Designing a minibinder for a MOSC domain-containing protein

The target, a MOSC domain-containing protein from Pseudomonadota, poses a problem of mixed chemistry. Its site combines hydrophobic side chains on beta strands with acidic and basic groups on nearby loops and helices. A binder has to cover the greasy parts without stranding the charged ones away from water.

Target sequence: MRIEFLYRYPVKGLSAEAIEAAEVEEGGAIPWDRAFALAQGDAGFDPAAPGWLPKANFMCQARNARIAALSSVFDPRSGQLMIRAPDGTGVAANALTEPGRAEIGAFLTSWLGEEARGEPRFHYVPGHMFSDQRPKVVSLINIASLRDYEAKVGARRHRRRFRANVWFSGAPAWAERDWVGQTLQLGGATVRVVKGIVRCPATQVNPETAQRDADPVAELRELYGHTELGVHAEVIEAGRFAMGDAMELLGD

The starting binder, a 63-residue design that meets the site with two helices: DDDEAYFALQFALLKAFDKAQRAGDKKAMDFIKKVFMAARKEYIKLQEKKDKSGGKKSSKKKR

Folding the sequences together gives this model.
């Protein structure tokens, strides 16, 4: 098995960044993955005591398809985040500073329009991941599973709909469904597969057009009797993994 | 890979924008914003082309 594509998503709900490699710590995420989020004004998120909240408390593609039209890029060294919209609007500011986060939050709130609740705020908390899961996780999708799904629906379903970190090859379609509870070597890191990923309405959004042009949840349910694609894993031994690195199932 | 080339370009444009902003060079900032959006437009065309592997658009009802 081999890593074929590797992505991070610095801002929850915004565009993927292709990366060459990741250095992960035990119990950690891919660095800068979901490091930022826009909390809706009625969310109970406290940056002084950060805890996990369900994704409906944040700007997300499940509820806010129009954010898929935004293009973003983040420089960890400077802290600069640039976000551009198709209409020529955007923001460029230091996401690691409160004034910069206020500017970014104002732009994203304006972009949400009527979908904004109260006064949304753009957050960064060192060491916090705005994950859909309570623990910090890495998401893994088998390319063969996606191809089997595409063949059965008779249409392409672009991999970026699914917002995964690691896309891998070299396993039979759906083999990863049997990995829950097992340990996996991921390049130089070791991970435990903890659950299948139940897909949500975010997968309806075409990452290029920002249109809800498909229904993968309904399609998976019809074809397979479940709504899962991919698995979540937790890092249990620190290490580095990169594009082209080997993956190996180690067992229980 | 198109994603790697695209991200590398967008990252270089961000770095150029930062320099222009520190210099107060609004003409350079506007130019970089335009190139950023043009690159995104071309990237979308490439992704759509790759996704259309021999398929045809159909206006027929499904039955």
């Amino acid at each position: 098995m081999r890593i074929e594509f590797l992505y991070r998503y610095p801002v929850k709900g915004l565009s993927a960044e292709a990366i060459e490699a990741a250095e992960v710590e035990e119990g950690g995420a891919i660095p800068w993955d979901r490091a930022f989020a826009l909390a809706q004004g009625d969310a109970g998120f406290d940056p002084a005591a950060p805890g996990w909240l369900p994704k409906a408390n944040f700007m997300c593609q499940a509820r806010n398809a129009r954010i898929a039209a935004l293009s973003s890029v983040f420089d960890p060294r400077s802290g600069q985040l640039m976000i551009r919209a198709p209409d020529g609007t955007g923001v460029a500011a230091n996401a690691l500073t409160e004034p910069g986060r206020a500017e970014i939050g104002a732009f994203l709130t304006s972009w949400l329009g009527e979908e904004a609740r109260g006064e949304p705020r753009f957050h960064y908390v060192p060491g916090h991941m705005f994950s859909d899961q309570r623990p910090k996780v890495v998401s893994l999708i088998n390319i063969a599973s996606l191809r089997d799904y595409e063949a059965k629906v008779g249409a392409r379903r672009h991999r970026r709909r699914f917002r995964a970190n690691v896309w891998f090859s070299g396993a039979p379609a759906w083999a990863e469904r049997d990995w829950v509870g097992q340990t996996l070597q991921l390049g130089g890191a070791t991970v435990r597969v903890v659950k299948g990923i139940v897909r949500c309405p975010a997968t309806q959004v075409n990452p290029e057009t920002a249109q809800r042009d498909a229904d993968p949840v309904a399609e998976l349910r019809e074809l397979y009797g479940h709504t899962e694609l991919g698995v979540h894993a937790e890092v249990i031994e620190a290490g580095r993994f990169a594009m082209g690195d080997a993956m190996e199932l180690l067992g229980d | 890979d198109d994603d790697e080339a695209y991200f590398a370009l967008q990252f270089a444009l961000l770095k150029a924008f930062d320099k222009a902003q520190r210099a107060g060079d609004k003409k350079a900032m506007d130019f970089i914003k335009k190139v950023f959006m043009a690159a995104r437009k071309e990237y979308i065309k490439l992704q759509e082309k790759k996704d259309k592997s021999g398929g045809k658009k159909s206006s027929k009802k499904k039955r």

All structures and binding effects here are computed predictions, not laboratory measurements. Each step mutates the incumbent, the best design so far, and is compared with it. Mutations always refer to the binder.

Problem: Is the Leu14Ala variant predicted to gain or lose affinity for the target?

Solution: It loses a great deal of predicted affinity. Leu14, in the first helix, nestles against the target's Val73, Phe74, Asp75 and Gln80. With alanine, the binder has no reliable placement. A methyl group probably cannot fill the space that leucine covers.

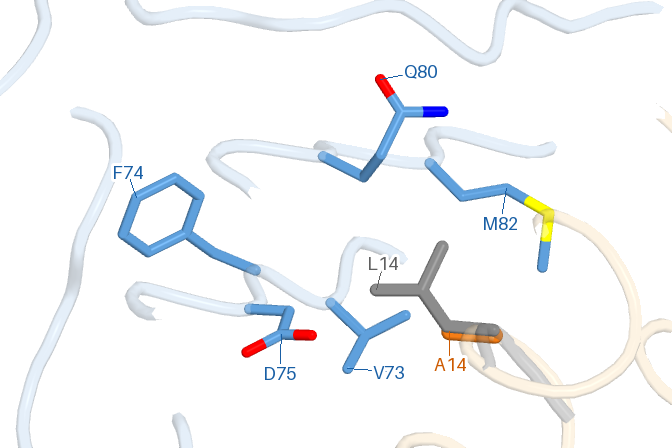
Leu14Ala overlaid on the earlier pose near target Val73, Phe74 and Gln80, with the old side chain gray, the new one orange and target residues blue. These views use one predicted model apiece and draw its polar contacts as dashes; the text goes by what most predictions agree on, which may be fewer bonds.

Problem: Classify the predicted effect of Glu4Gln, Gln10Met and Phe11Leu on binding as increased, decreased or unchanged.

Solution: Sharply decreased. In the first helix, Glu4 and Gln10 only graze the target, whereas Phe11 rests on its Val73 and Asp75. The variant finds no convincing fit. Losing the broad aromatic ring is a plausible cause, though the three mutations cannot be separated.

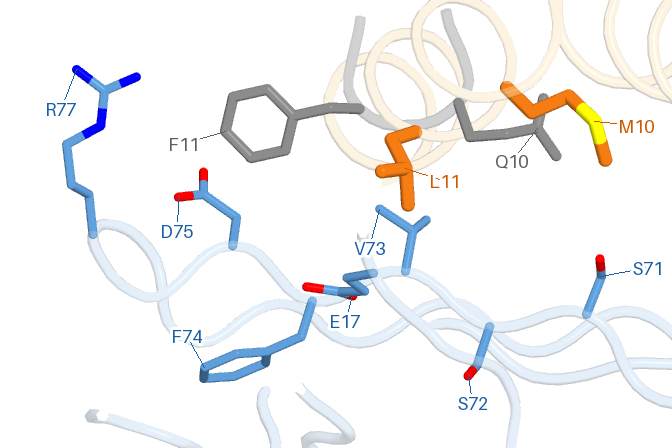
Phe11Leu and Gln10Met overlaid on the earlier pose near target Ser71, Val73 and Asp75.

Problem: Is the interaction likely to be reinforced by Leu14Lys, Phe17Gln and Arg40Asn?

Solution: No, it is likely to be badly undermined, and the modelled pose becomes uncertain. Leu14 and Phe17 normally cover the target's strands, Phe17 at Met82 and Ala92, while Arg40 in the second helix hydrogen-bonds to the backbone of target Ala69. Polar replacements may suit the greasy patch poorly, and asparagine lacks arginine's reach.

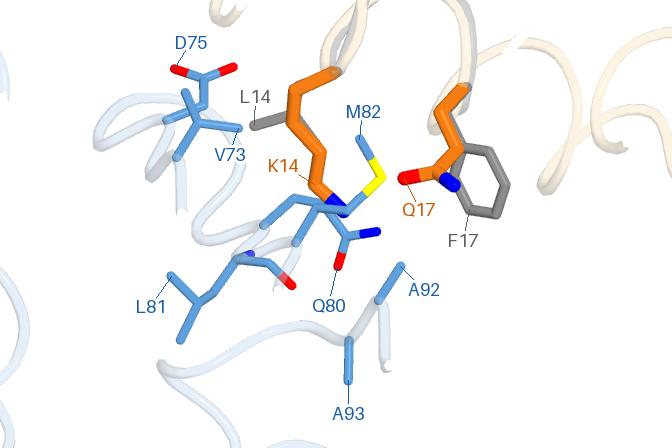
Leu14Lys and Phe17Gln overlaid on the earlier pose near target Val73, Met82 and Ala92.

Problem: How would binding shift if the binder took on Phe7Tyr, Phe36Leu and Ile44Leu?

Solution: It is predicted to weaken, and the binder changes position. Phe7 lies against target Glu17 and Ala18; the tyrosine instead meets Arg160 and hydrogen-bonds to Glu208. Leu44 keeps isoleucine's contact with target Glu208, but Leu36 gives up phenylalanine's hold on Ser71, Val73, Met82 and Arg84. That lost packing may outweigh the new hydrogen bond.

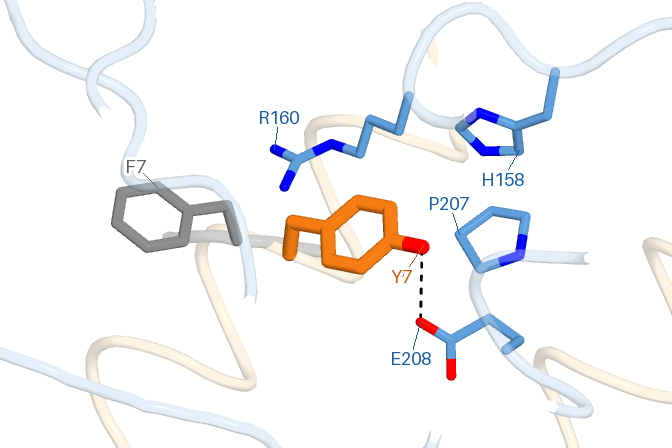
Phe7Tyr near target His158, Arg160 and Glu208, with the old binder overlaid on the new pose.

Problem: Would the Tyr6Thr variant be expected to bind better or worse than the incumbent?

Solution: Much worse, by the prediction. Tyr6 reaches from the first helix to hydrogen-bond with target Ser71, and the variant has no dependable pose. Threonine also carries a hydroxyl, but probably holds it too close to the helix to substitute.

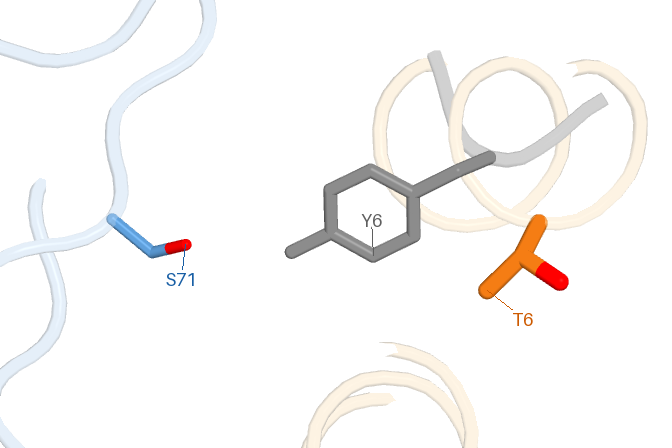
Tyr6Thr overlaid on the earlier pose beside target Ser71.

Problem: Would Leu14Tyr tighten or loosen the predicted grip on the target?

Solution: Loosen it greatly. Leucine's fit around target Val73 and Phe74 gives way to an unresolved complex. Since alanine also fares badly, this spot seems to need a particular size and shape, with tyrosine too bulky.

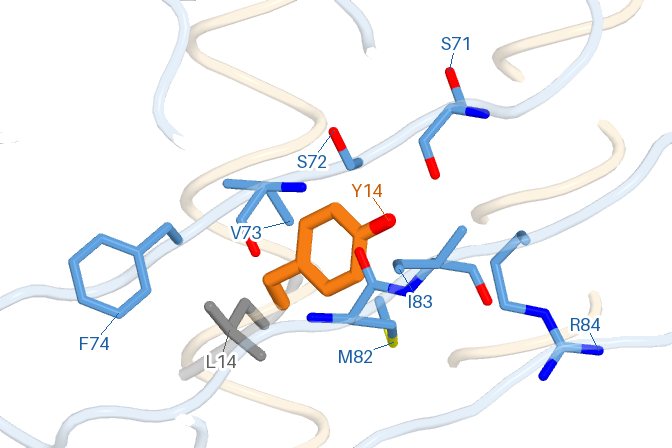
Leu14Tyr overlaid on the earlier pose near target Val73, Phe74 and Met82.

Problem: Does the Asp18Thr variant gain or lose predicted affinity?

Solution: It gains predicted affinity and becomes the incumbent. Asp18, in the first helix, hydrogen-bonds to target Gln80 but sits near the like-charged Asp75. Threonine drops that bond and the repulsion while still leaning on Gln80, and the binder's Gln21 gains a hydrogen bond to the backbone of target Ala92. A compact, neutral side chain appears to suit this spot.

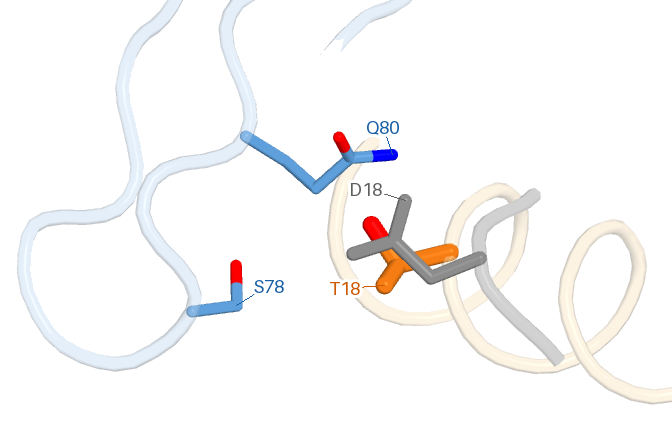
Asp18Thr beside target Ser78 and Gln80.

Problem: Classify predicted binding after Asp3Asn, Gln21Phe and Arg22Ile as increased, decreased or unchanged.

Solution: Greatly decreased, with no trustworthy pose. Asp3 forms salt bridges with target Arg159 and Arg160, Gln21 hydrogen-bonds to Gln80 and the Ala92 backbone, and Arg22 merely brushes Ser78. Asparagine lacks the charge and phenylalanine the polar groups for those bonds, so either loss could matter.

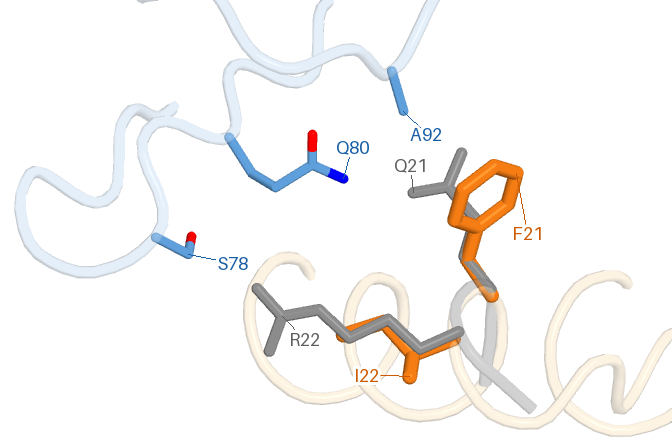
Gln21Phe and Arg22Ile overlaid on the earlier pose near target Ser78, Gln80 and Ala92.

Problem: Is Lys15Met likely to reinforce the interaction?

Solution: No, it likely undermines it severely. Lys15, in the first helix, sits near the like-charged target Arg77, so a neutral replacement looks helpful. Yet the variant cannot be placed with confidence, a result the contacts do not explain.

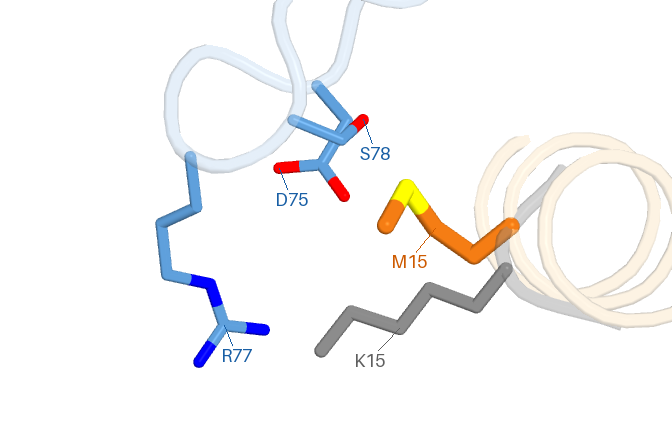
Lys15Met overlaid on the earlier pose near target Asp75, Arg77 and Ser78.

Problem: How would binding shift with Phe17Tyr?

Solution: It would probably hardly shift, so the incumbent stays. Tyrosine covers target Met82 and Ala92 as phenylalanine does, suggesting that the ring does the work. Elsewhere, the binder's Gln21 loses its bond to Ala92, while its Arg40 and Ser58 pick up contacts with target Ser71 and Gly154, respectively.

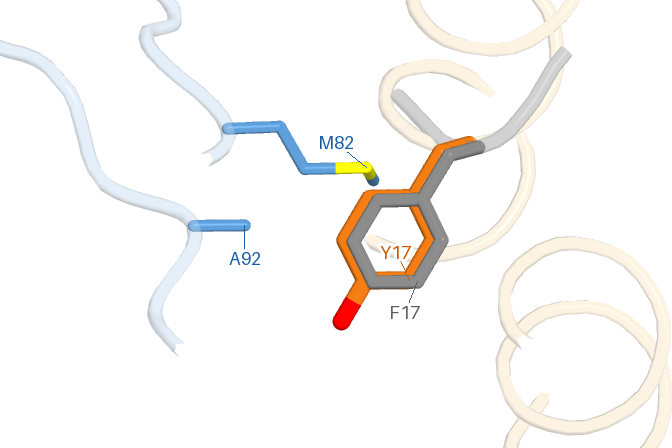
Phe17Tyr against target Met82 and Ala92.

Problem: Should a variant with Phe17Asn, Tyr43Trp and Gln47His bind better or worse than the incumbent?

Solution: Far worse in the model, with a displaced pose. Asn17 still touches target Met82 but loses Ala92. In the second helix, Trp43 lies against target Arg160 and Glu208 without tyrosine's hydrogen bond to Arg160. His47 keeps the Glu208 contact but loses glutamine's bonds to Arg156 and His158. Both helices give something up, so no single mutation can be blamed.

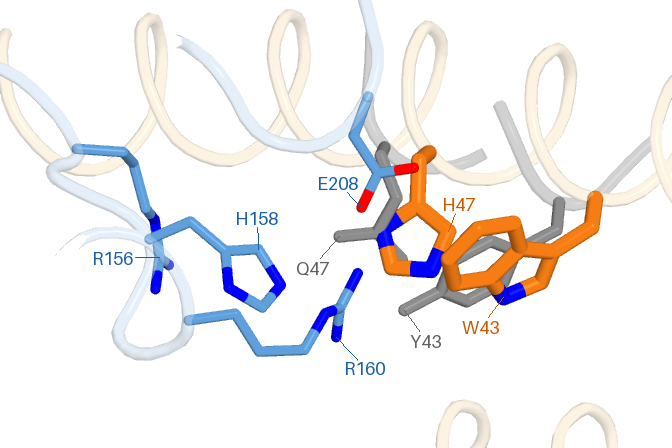
Gln47His and Tyr43Trp near target Arg156, His158, Arg160 and Glu208.

Problem: Would Gly54Tyr be expected to tighten or loosen the grip?

Solution: Tighten it, according to the model, and this variant becomes the incumbent. Gly54, in the loop after the second helix, only skims the target. Tyrosine lies along the target's Glu150, Gly154, Ala155 and Arg156 and hydrogen-bonds to the backbone of Glu150 and Ala151. It probably helps by giving unused surface both a ring and a polar partner.

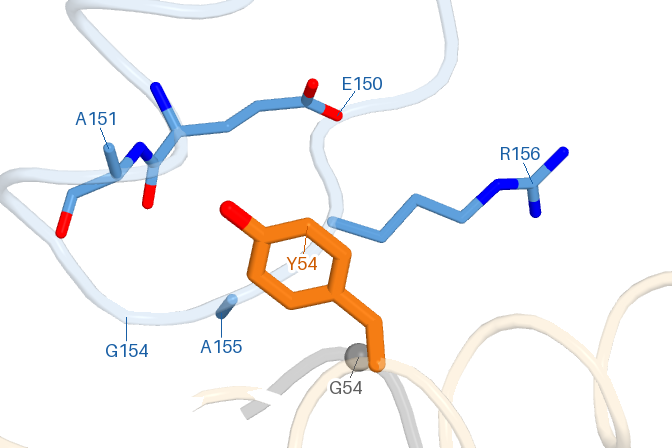
Gly54Tyr among target Glu150, Ala151, Gly154, Ala155 and Arg156.

Problem: Is affinity predicted to rise or fall with Ala16Gln?

Solution: Neither; predicted affinity is about the same, and the mutation is not kept. At this first-helix position, neither alanine nor glutamine makes lasting contact with the target, which probably explains the tolerance.

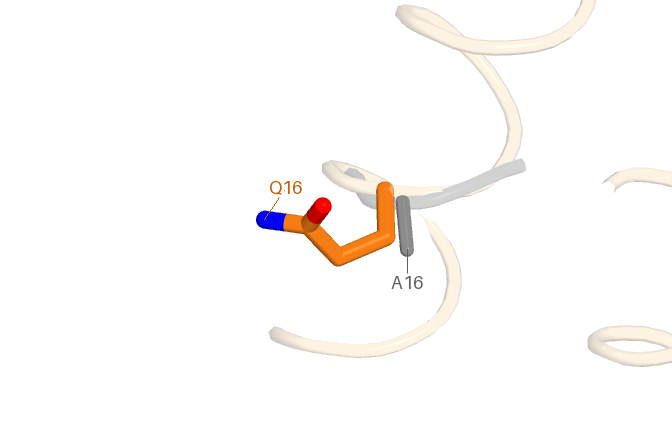
Ala16Gln, with no target residue close enough to be drawn.

Problem: Classify the computed effect of Phe7Met, Lys33Glu and Ile44Tyr on binding as increased, decreased or unchanged.

Solution: Markedly decreased, and the pose moves. Met7 touches target Glu17 and Ala18 but loses phenylalanine's contacts with Ala16 and Arg160. In the second helix, Glu33 turns a repulsion with target Arg84 into a salt bridge, while Tyr44 leaves Glu208 for Arg160. The binder's Asp3 and Tyr43 lose their salt bridge and packing, respectively, with Arg160. Disruption around that arginine may cost more than the new bridge earns.

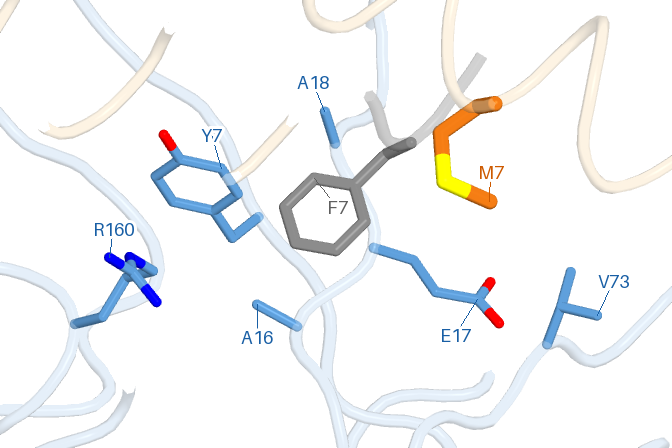
Phe7Met near target Ala16, Glu17, Ala18 and Arg160.

Problem: Is the interaction likely to be reinforced by Thr18Gln?

Solution: No, it is likely to be much weaker. Threonine rests against target Gln80, whereas glutamine finds no steady partner, and the binder's Tyr43 also slips off target Glu208. Both residues are neutral, so threonine's advantage probably involves its short, branched shape as well as its lack of charge.

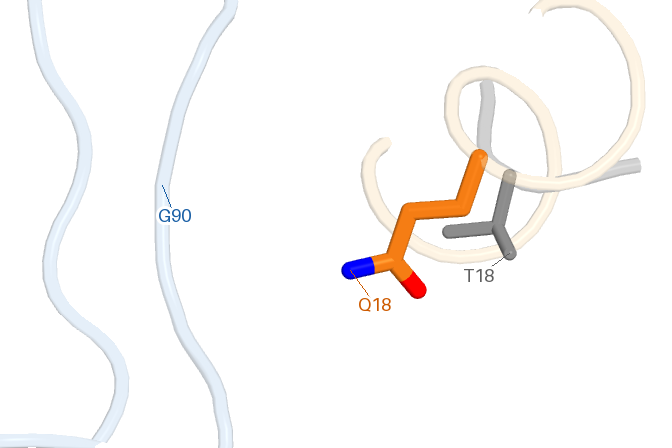
Thr18Gln near target Gly90, with the old binder overlaid on the new pose.

Problem: How would binding shift if the present incumbent took on Leu14Tyr?

Solution: It would likely weaken drastically. Leu14 still sits against target Val73, Phe74, Asp75 and Gln80, and tyrosine again leaves the binder's position in doubt. Adding Thr18 and Tyr54 apparently does not compensate for a poor fit here.

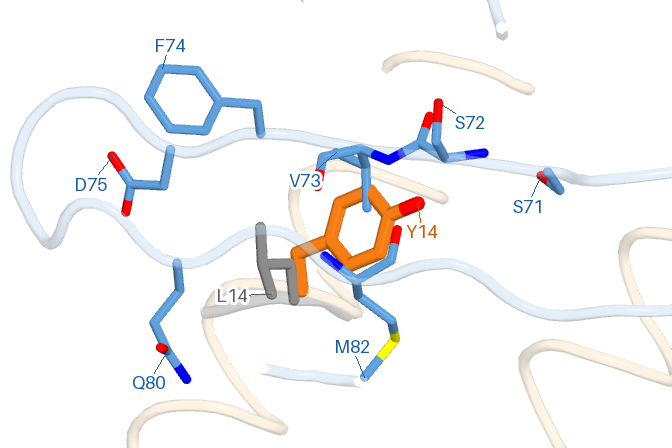
Leu14Tyr overlaid on the earlier pose near target Val73, Phe74, Asp75 and Gln80.

Problem: Would a variant with Phe7Met, Lys33Leu and Tyr43Asn bind better or worse than the incumbent?

Solution: Better, as modelled, and all three mutations are carried forward. Met7 keeps phenylalanine's contacts with target Ala16, Ala18 and Arg160 and adds Tyr7 and Glu17. Leu33 removes the positive charge beside target Arg84 and lies against both it and Met82. Asn43 trades tyrosine's packing and bond to Arg160 for a hydrogen bond to Glu208. Credit belongs to the set, especially as Phe7Met also appears in an earlier, much poorer combination.

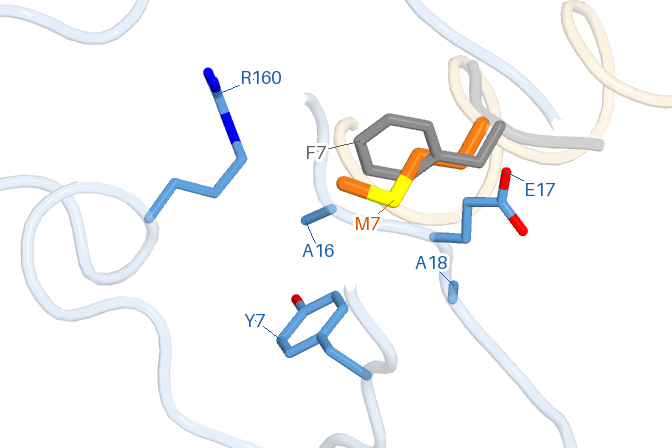
Phe7Met among target Tyr7, Ala16, Glu17, Ala18 and Arg160.

Problem: Would Leu14Ile, Arg22Lys and Arg40Ala tighten or loosen the modelled grip?

Solution: Loosen it considerably, by the prediction, and shift the pose. Ile14 keeps target Val73, Gln80 and Met82 but loses Phe74 and Asp75. Lys22 loses arginine's faint touch on Ser78, and Ala40 gives up the bond to the Ala69 backbone and the contact with Pro86. The binder's Asp1 and Asp3 also lose their salt bridges to target Arg159. Isoleucine's different branching and the missing Arg40 are both plausible causes.

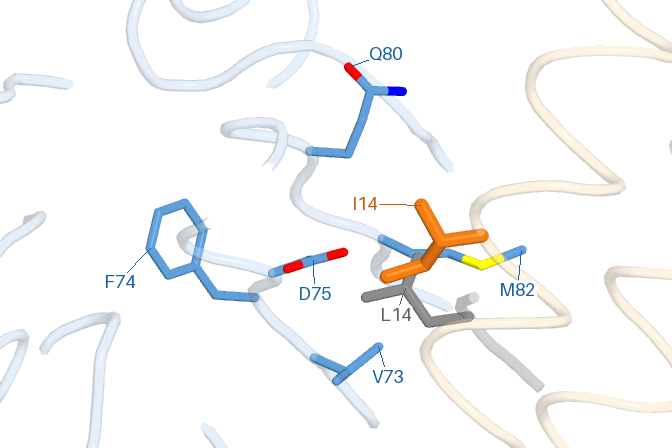
Leu14Ile near target Val73, Phe74, Asp75, Gln80 and Met82.

The best design carries Phe7Met, Asp18Thr, Lys33Leu, Tyr43Asn and Gly54Tyr. It is predicted to bind far better than the starting binder, with a confidently modelled interface.

Final sequence: DDDEAYMALQFALLKAFTKAQRAGDKKAMDFILKVFMAARKENIKLQEKKDKSYGKKSSKKKR

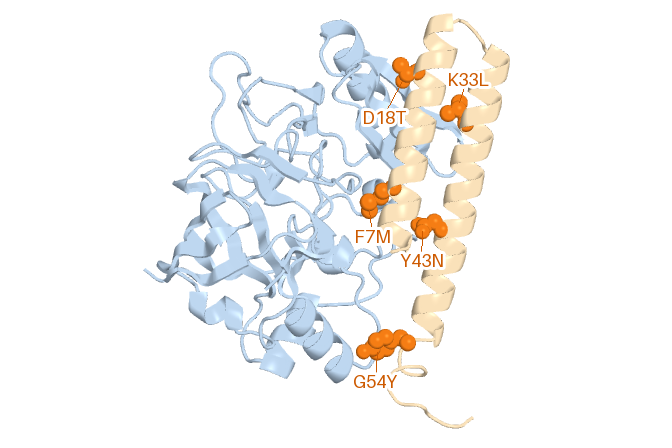
The whole final complex, with the target pale blue, the binder pale orange and the side chains that differ from the start as orange spheres.

The predictions favor hydrophobic cover for the target's strands around Val73 and Met82, supplied by the binder's Phe11, Leu14, Phe36 and an aromatic ring at position 17. Leucine is preferred at 14, where every variant tried is much poorer. Beside this patch, they favor compact, neutral Thr18 against target Gln80, with Gln21 as its hydrogen-bond partner.

Around the target's charged loops and helices, the favored design places Asp1 and Asp3 near Arg159 and Arg160, Gln47 and Asp51 near Arg156, and Tyr54 against the backbone of Glu150 and Ala151. Its Arg40 reaches the backbone of target Ala69. Met7, Leu33 and Asn43 are supported as a group.

The predictions argue against shrinking or enlarging Leu14, making the hydrophobic patch polar, and replacing Tyr6 with threonine or Lys15 with methionine. They also caution against judging by charge alone: removing a repulsion or adding a salt bridge seems to help only when the surrounding fit is preserved.